# Fitting an antibody to a charged helical surface

How does an antibody grip a helical surface crowded with arginines? Their long side chains offer positive tips for pairing and greasy stems for packing, but here they lie among glutamates, leucines and neutral polar residues with different needs. The site belongs to an efflux RND transporter periplasmic adaptor subunit from an unclassified Raoultella.

Target sequence: MSDSIVLTGQIHARREVNLAFQLAGKIVAGPAEVGDEIKVGQIVARLENTTELNTCDAAQADLAAARAVLTQAQTNERRLAVLAKERAVSYMDYEDVERQMKTAREQVRAAGVPLGSAEAQLGYTVLRATADSVVVAKHAEVGEVVATGSQVITLAQHGGLDAYFDAPARLP

Starting antibody Fv: VH: QVQLVQSGAEVKKPGSSVKVSCKASGYTFTDLRINWVRQAPGQGLEWMGEINPEDGETYYNEKFKAKATITADKSTSTAYMELSSLRSEDTAVYYCARGKETNLFVLEYWGQGTTVTVSS VL: DIQMTQSPSSLSASVGDRVTITCRASQDIDDELNWYQQKPGKAPKLLIYYTDKLQSGVPSRFSGSGSGTDFTFTISSLQPEDIATYFCQQDDRFPYTFGGGTKVEIK

This is the structural model for those sequences.
Amino acid sequence: MSDSIVLTGQIHARREVNLAFQLAGKIVAGPAEVGDEIKVGQIVARLENTTELNTCDAAQADLAAARAVLTQAQTNERRLAVLAKERAVSYMDYEDVERQMKTAREQVRAAGVPLGSAEAQLGYTVLRATADSVVVAKHAEVGEVVATGSQVITLAQHGGLDAYFDAPARLP
Amino acid sequence: QVQLVQSGAEVKKPGSSVKVSCKASGYTFTDLRINWVRQAPGQGLEWMGEINPEDGETYYNEKFKAKATITADKSTSTAYMELSSLRSEDTAVYYCARGKETNLFVLEYWGQGTTVTVSS
Amino acid sequence: DIQMTQSPSSLSASVGDRVTITCRASQDIDDELNWYQQKPGKAPKLLIYYTDKLQSGVPSRFSGSGSGTDFTFTISSLQPEDIATYFCQQDDRFPYTFGGGTKVEIK
């Protein structure tokens, strides 16, 4: 069967995927133009992200500060563990620095949560293709303010990812 | 991307020494401690010690305190472990590992391991 | 030092089976327990930290539970690529210590 895959333009017709931002904001780059070929992972549009970057930077600084406190507390705990074993300090003194180390450990864990949230928010300012695709429609322009979920671009994905969609159940 | 790349396998005679390297990339080397972990053939994992690359401060598992010397070079982003007075019991794979940024004691990144064989 | 006791030391199971590995600490370590997978000839890989937190990129068939001194690692449906040795590790207290490992094989 010559080009049997080709004869079924319906068979190798790609899924169309409508991409939208999960955040509201102003488009500052993209979308890609109709007819452009897009590779998996390629950025097809961006929102202005100054607030999201600043939140990430603040959360990262807070985590770094918490890590510095933990590093010092860990050093103190290790030093007093040796001294307590040598009977140069009381066990109660050791327990105090052990408690301080564990408190600092919890502060590092706590600082990781806002950082994770900020990184997710920053990631939402970028639209990426999930498969090799061709742009079939463009629904927004640079400078436009879009709402959460508003379509920005429609991609036709070609079959590098899911030959599965061309599944045998569909082909007579 | 965080990577830890270790020096190659070594074959050594008893009584000699060996220095294993661990080059770090993809993060600020001085922000996080480097850990060393030993695995003897067919055996489990043993934590050997750690270094804070910022100031060179080290702490060791007491079992390895007389055997291992851990150092770091900030300018090359490389940690080292030197094993002295090698014996056949020191035959093992030696790993470097770095903690997770949000859980410093959780070993998230590992080097590929360096096999040290001590044979007469 | 805190002693970490894993059981069993080895096990053999069929694809699709539920696999359970236990880890017991010689003293209370709260929830400060991590699980690593080591495939033959490879470095260990972090799977689970803080008892039950799944590391990014790790399949959801892996899980952990427990607290205090008794901890459990579970593979809900064993896959061929899960052939490995699994280690628990406490990070509650210096020096950090590992369990003896559990070798998992396919029947």

Every structure and effect on binding here comes from computation, not experiment. Numbering runs sequentially along each chain rather than by an antibody scheme. Each trial modifies the template, the best design so far, and is compared with it.

## Heavy-chain R33N

Heavy-chain R33, in CDR-H1, hydrogen-bonds to target Q74 and T75. What does R33N do to the strength of the complex?

It is predicted to strengthen it, and joins the template. The asparagine only grazes target Q74, so the gain may come from removing a positive charge near an arginine-rich surface.

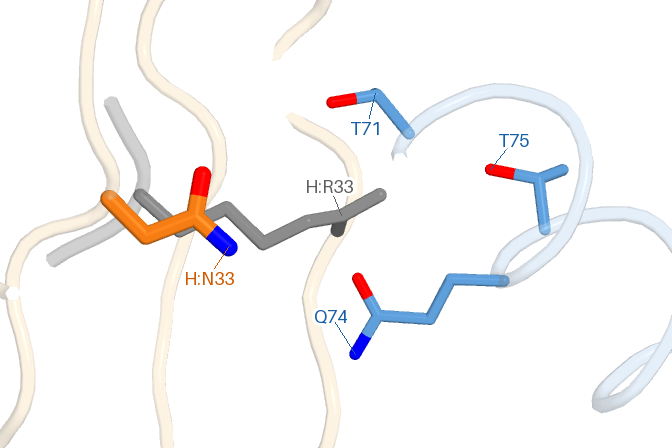
Heavy-chain R33N beside target T71, Q74 and T75, with the old side chain gray, the new one orange and target residues blue. Here and below, any dashes link polar atoms that lie close in one sampled model; only those that persist from model to model count as bonds in the text.

## Heavy-chain N103R

Heavy-chain N103, in CDR-H3, brushes target R109. Is N103R affinity-enhancing, affinity-reducing or neutral?

Strongly affinity-reducing, by prediction, so the template stands. No reliable pose emerges, though repulsion between the new arginine and target R109 is a plausible cause.

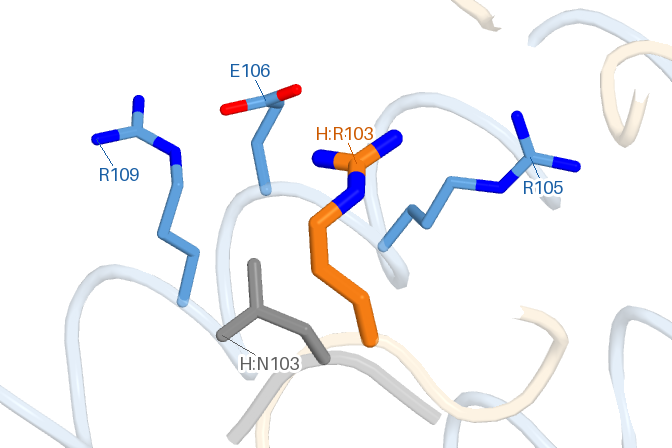
Heavy-chain N103R with target R105, E106 and R109.

## Light-chain F94M

Light-chain F94, in CDR-L3, rests against target R78. In which direction does F94M push binding?

Upward in the model, and the change is kept. Methionine lies against the same arginine. Its flexibility may allow a better fit, but the contacts alone do not explain the gain.

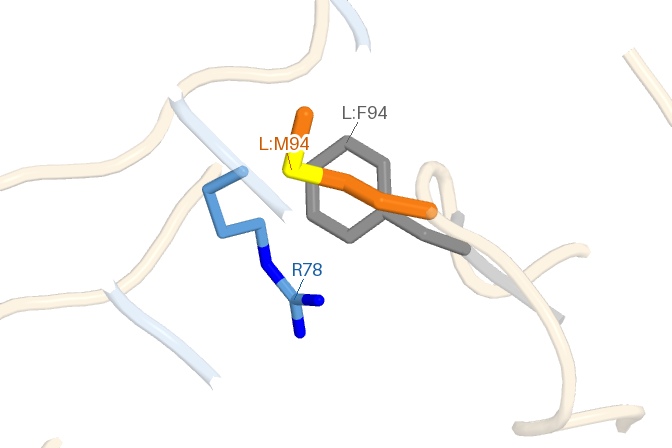
Light-chain F94M with target R78.

## Light-chain Y50F

Light-chain Y50, in CDR-L2, leans on target R109. Can I order Y50F without worrying about losing binding?

Yes, predicted binding holds steady, though the template keeps tyrosine. Phenylalanine preserves the contact, suggesting that the hydroxyl adds little.

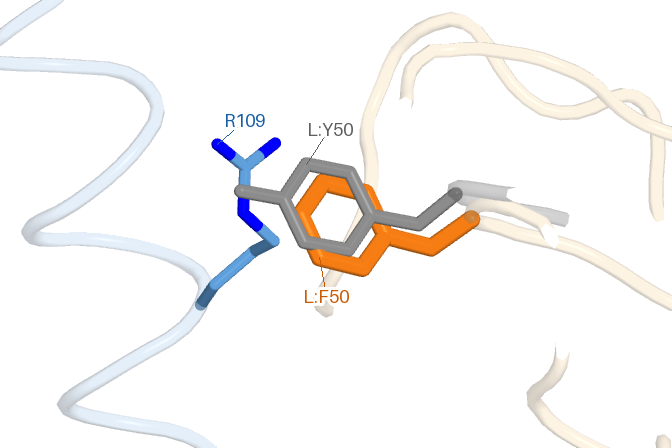
Light-chain Y50F with target R109.

## Heavy-chain Y59K

Heavy-chain Y59, in CDR-H2, lies against target Q74 and R78 and hydrogen-bonds to T75. Does binding survive Y59K intact?

No, it is predicted to weaken, and tyrosine stays. Lysine hydrogen-bonds to target T75 and the T71 backbone, while polar contacts shift elsewhere. These bonds probably cannot offset the lost ring packing and added positive charge.

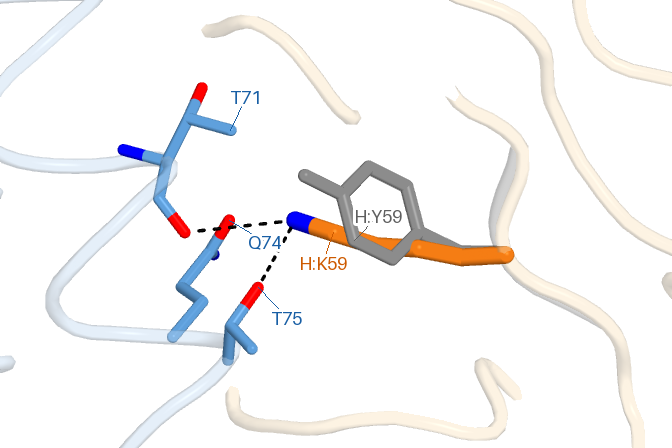
Heavy-chain Y59K with target T71, Q74 and T75, the old binder laid onto the new pose.

## Heavy-chain Y59G and N103L, light-chain Y50F

Heavy-chain Y59 spans target Q74, T75 and R78, while heavy-chain N103 and light-chain Y50 rest on target R109. Would Y59G, N103L and Y50F together improve, impair or maintain binding?

They are expected to impair it severely, and are dropped. Leucine and phenylalanine still meet target R109, but glycine hardly reaches R78. Losing the heavy-chain ring is a likely contributor, although this trial does not isolate it.

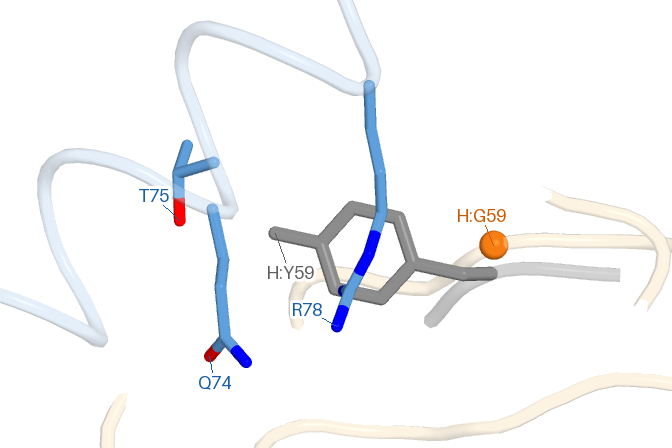
Heavy-chain Y59G with target Q74, T75 and R78.

## Heavy-chain N103D

Heavy-chain N103 sits against target R109. What does N103D do to the strength of the complex?

It strengthens the modelled complex and enters the template. Aspartate keeps the packing and forms salt bridges with target R105 and R109, while heavy-chain T102 moves from target L63 to G112. Since aspartate and asparagine are similar in size, charge probably explains the gain, consistent with arginine's poor showing here.

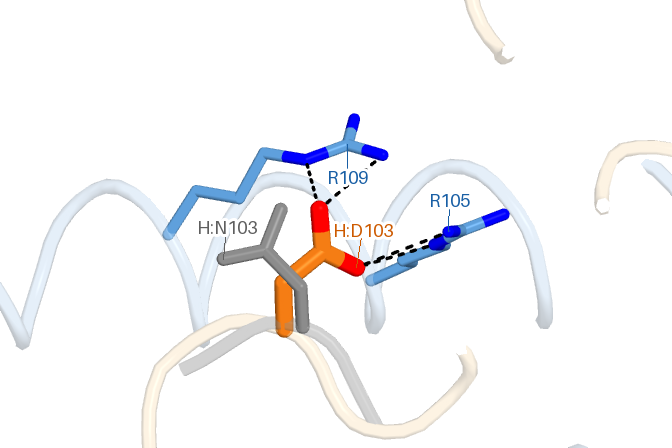
Heavy-chain N103D with target R105 and R109.

## Light-chain D30E

Light-chain D30, in CDR-L1, only just reaches target K102. Does D30E enhance affinity, reduce it or count as neutral?

It is computed to be neutral, leaving the template unchanged. The longer glutamate forms a salt bridge with target K102, but heavy-chain E101 loses its bridge to target R67, so the effects may cancel.

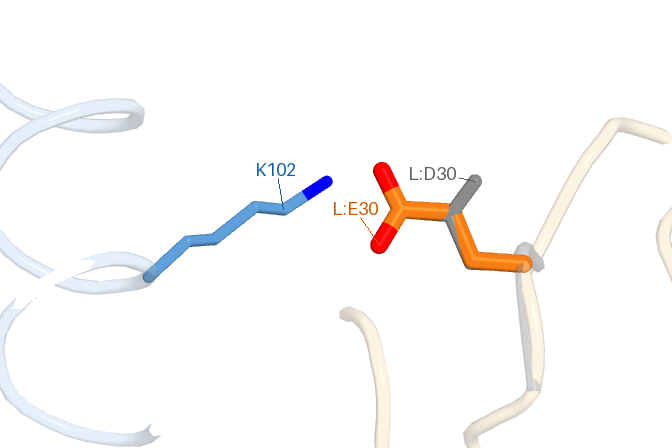
Light-chain D30E with target K102.

## Heavy-chain E101D, D103R and F105Y

In CDR-H3, heavy-chain E101 pairs with target R67, heavy-chain D103 pairs with target R105 and R109, and heavy-chain F105 presses against target Q74 and R105. Which way do E101D, D103R and F105Y push binding?

Sharply downward, by prediction, and none is kept. There is no trustworthy pose to inspect. The charge reversal is suspect, given heavy-chain N103R, but the other changes may share the blame.

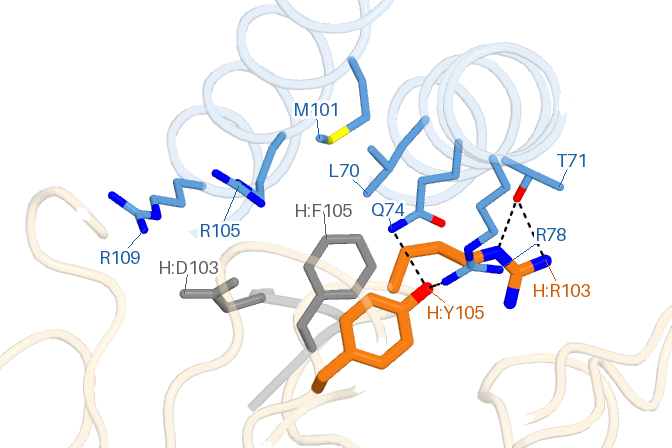
Heavy-chain F105Y and D103R with target residues including Q74, R105 and R109.

## Light-chain Y50E

Light-chain Y50 now hydrogen-bonds to target E106 as well as resting on R109. Can I order Y50E without risking binding?

Yes, binding is expected to hold, and the template stays as it is. Glutamate gains a salt bridge with target R109 but sits near the negative E106, so repulsion may offset attraction.

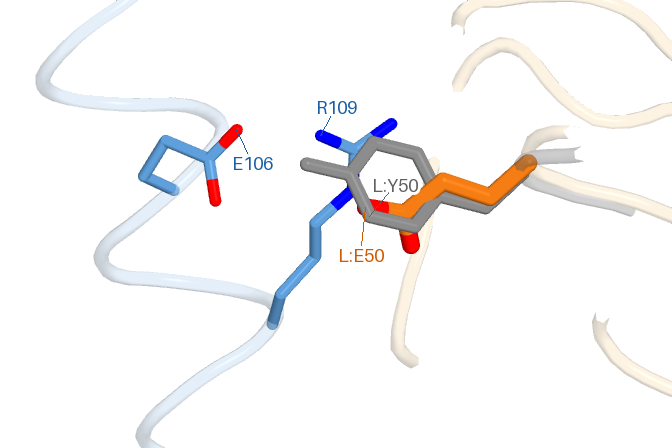
Light-chain Y50E with target E106 and R109.

## Light-chain K53R

Light-chain K53, in CDR-L2, has no lasting contact with the target. Does binding survive K53R intact?

Yes, intact in the model, though the change is not adopted. Arginine keeps the charge and also finds no steady partner, which probably explains the indifference.

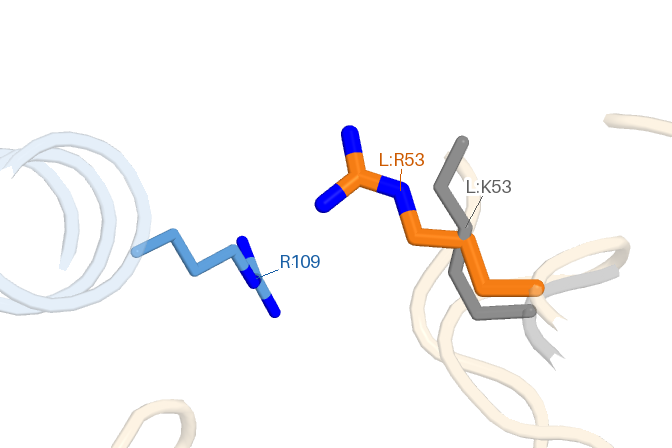
Light-chain K53R with target R109.

## Heavy-chain E57K and G99P, light-chain D30E

Heavy-chain E57, in CDR-H2, skims target T75, heavy-chain G99, in CDR-H3, makes no stable contact, and light-chain D30 grazes target K102. Are E57K, G99P and D30E likely to improve, impair or maintain binding?

Predicted binding improves, and all three enter the template. The new glutamate bridges to target K102, while neither lysine nor proline steadily engages the target. Among other shifts, heavy-chain F105 gains packing against target L70. Proline might stiffen its loop, but the credit cannot be assigned, and D30E alone is neutral.

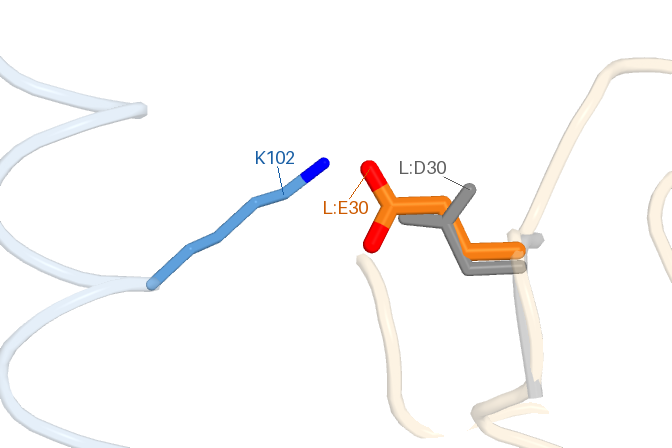
Light-chain D30E with target K102.

## Light-chain E32F

Light-chain E32, in CDR-L1, forms salt bridges with target R105 and R109, close to the like-charged E106. What does E32F do to the strength of the complex?

It is predicted to weaken it, so glutamate remains. The ring settles against target K102 and R105, but the glutamate's bridges vanish, as does the one from heavy-chain D103 to target R109. Charge pairing seems worth more here than extra packing.

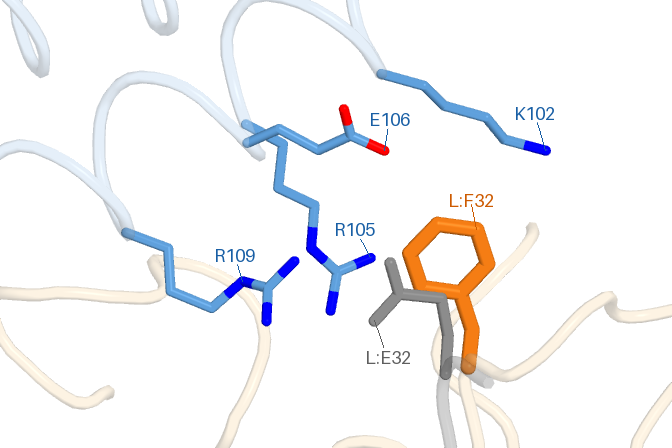
Light-chain E32F with target K102, R105, E106 and R109.

## Heavy-chain E101D and T102I, light-chain E30L

Heavy-chain E101 makes a backbone hydrogen bond to target R67, heavy-chain T102 nestles against target G112, and light-chain E30 pairs with target K102. Is the combination of E101D, T102I and E30L affinity-enhancing, affinity-reducing or neutral?

Greatly affinity-reducing in the model, and it is discarded. Without a dependable pose, crowding by isoleucine and loss of the light-chain charge are only guesses at the cause.

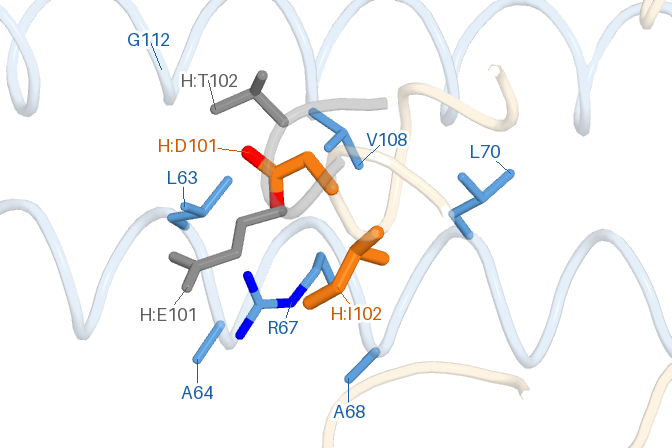
Heavy-chain T102I and E101D laid onto the earlier design's pose, with target residues including L63, R67 and G112.

## Heavy-chain Y59P, E101P and F105Y

Heavy-chain Y59 contacts target Q74, T75 and R78, heavy-chain E101 bonds to target R67, and heavy-chain F105 covers target L70, Q74 and R105. In which direction do Y59P, E101P and F105Y push binding?

Downward, as computed, so the template stands. Heavy-chain P101 preserves the backbone bond, and the new tyrosine meets target L70 and R105 while hydrogen-bonding to Q74. Heavy-chain P59 retains only target R78, a plausible but unisolated source of the loss.

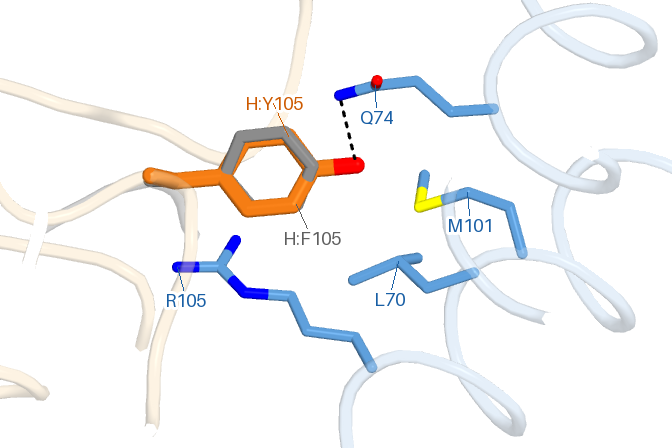
Heavy-chain F105Y with target L70, Q74, M101 and R105.

## Heavy-chain F105V

The ring of heavy-chain F105 reaches target L70, Q74 and R105. Can I order F105V without worrying about losing binding?

No, predicted binding drops, and phenylalanine stays. Valine merely brushes target Q74 and R105. Though still hydrophobic, it appears too short to fill the space.

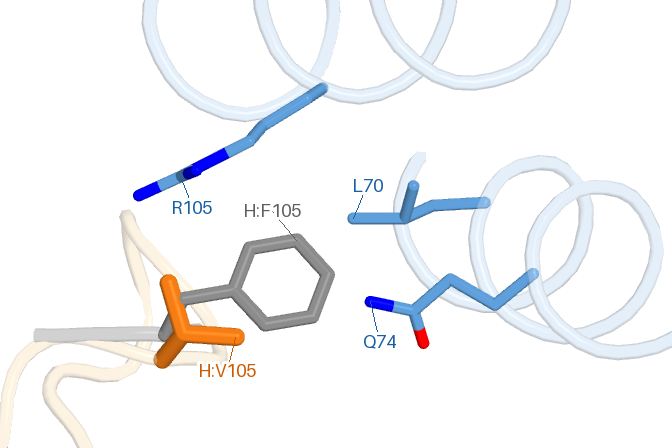
Heavy-chain F105V with target L70, Q74 and R105.

## Light-chain Y50S

Light-chain Y50 lies against target R109. Does binding survive Y50S intact?

Yes, it is predicted to be about the same, and the template is unchanged. Serine scarcely reaches the arginine, suggesting that this ring contact is dispensable.

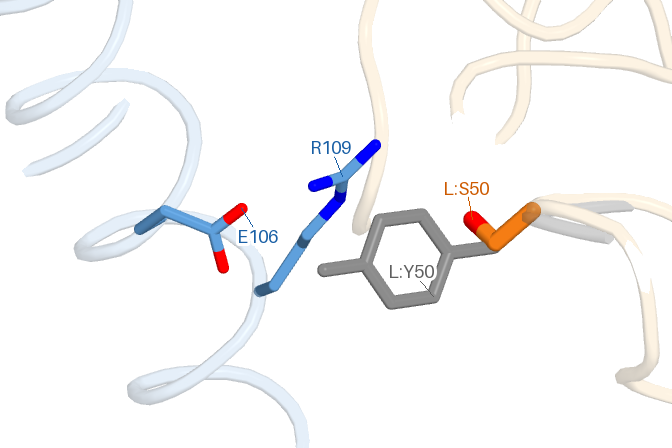
Light-chain Y50S with target E106 and R109.

## The resulting design

The best design carries heavy-chain R33N, E57K, G99P and N103D with light-chain D30E and F94M. Its interface is confidently modelled, and its predicted binding is far better than at the start.

Final sequence: VH: QVQLVQSGAEVKKPGSSVKVSCKASGYTFTDLNINWVRQAPGQGLEWMGEINPEDGKTYYNEKFKAKATITADKSTSTAYMELSSLRSEDTAVYYCARPKETDLFVLEYWGQGTTVTVSS VL: DIQMTQSPSSLSASVGDRVTITCRASQDIEDELNWYQQKPGKAPKLLIYYTDKLQSGVPSRFSGSGSGTDFTFTISSLQPEDIATYFCQQDDRMPYTFGGGTKVEIK

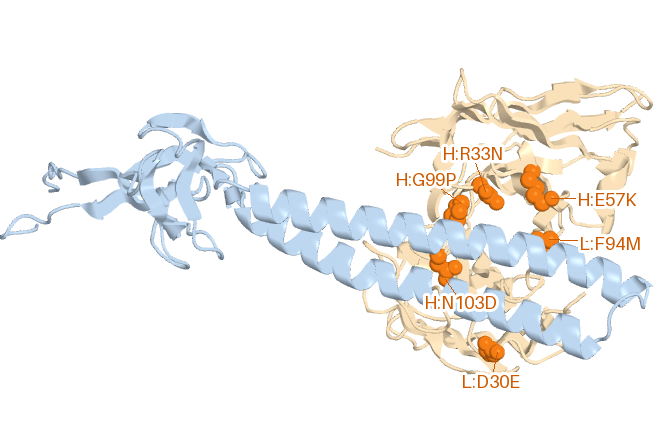
The whole final complex, with the target pale blue, the binder pale orange and side chains that differ from the start as orange spheres.

## What does this target want from a binder?

The predictions favor acidic side chains at heavy-chain 103 and light-chain 32, facing target R105 and R109. They also favor broad aromatic packing, with heavy-chain Y59 against target Q74 and R78 and heavy-chain F105 across target L70, Q74 and R105. Methionine is preferred to phenylalanine at light-chain 94.

A visible contact does not always add predicted strength. Light-chain 50 tolerates aromatic, acidic and small residues, and the salt bridge from light-chain E30 brings no clear gain alone.

The predictions argue against shrinking the two heavy-chain rings, trading light-chain E32 for a ring, or placing positive charge at heavy-chain 33, 59 or 103. That caution about charge is local, since the best design carries heavy-chain K57, which makes no steady contact with the target.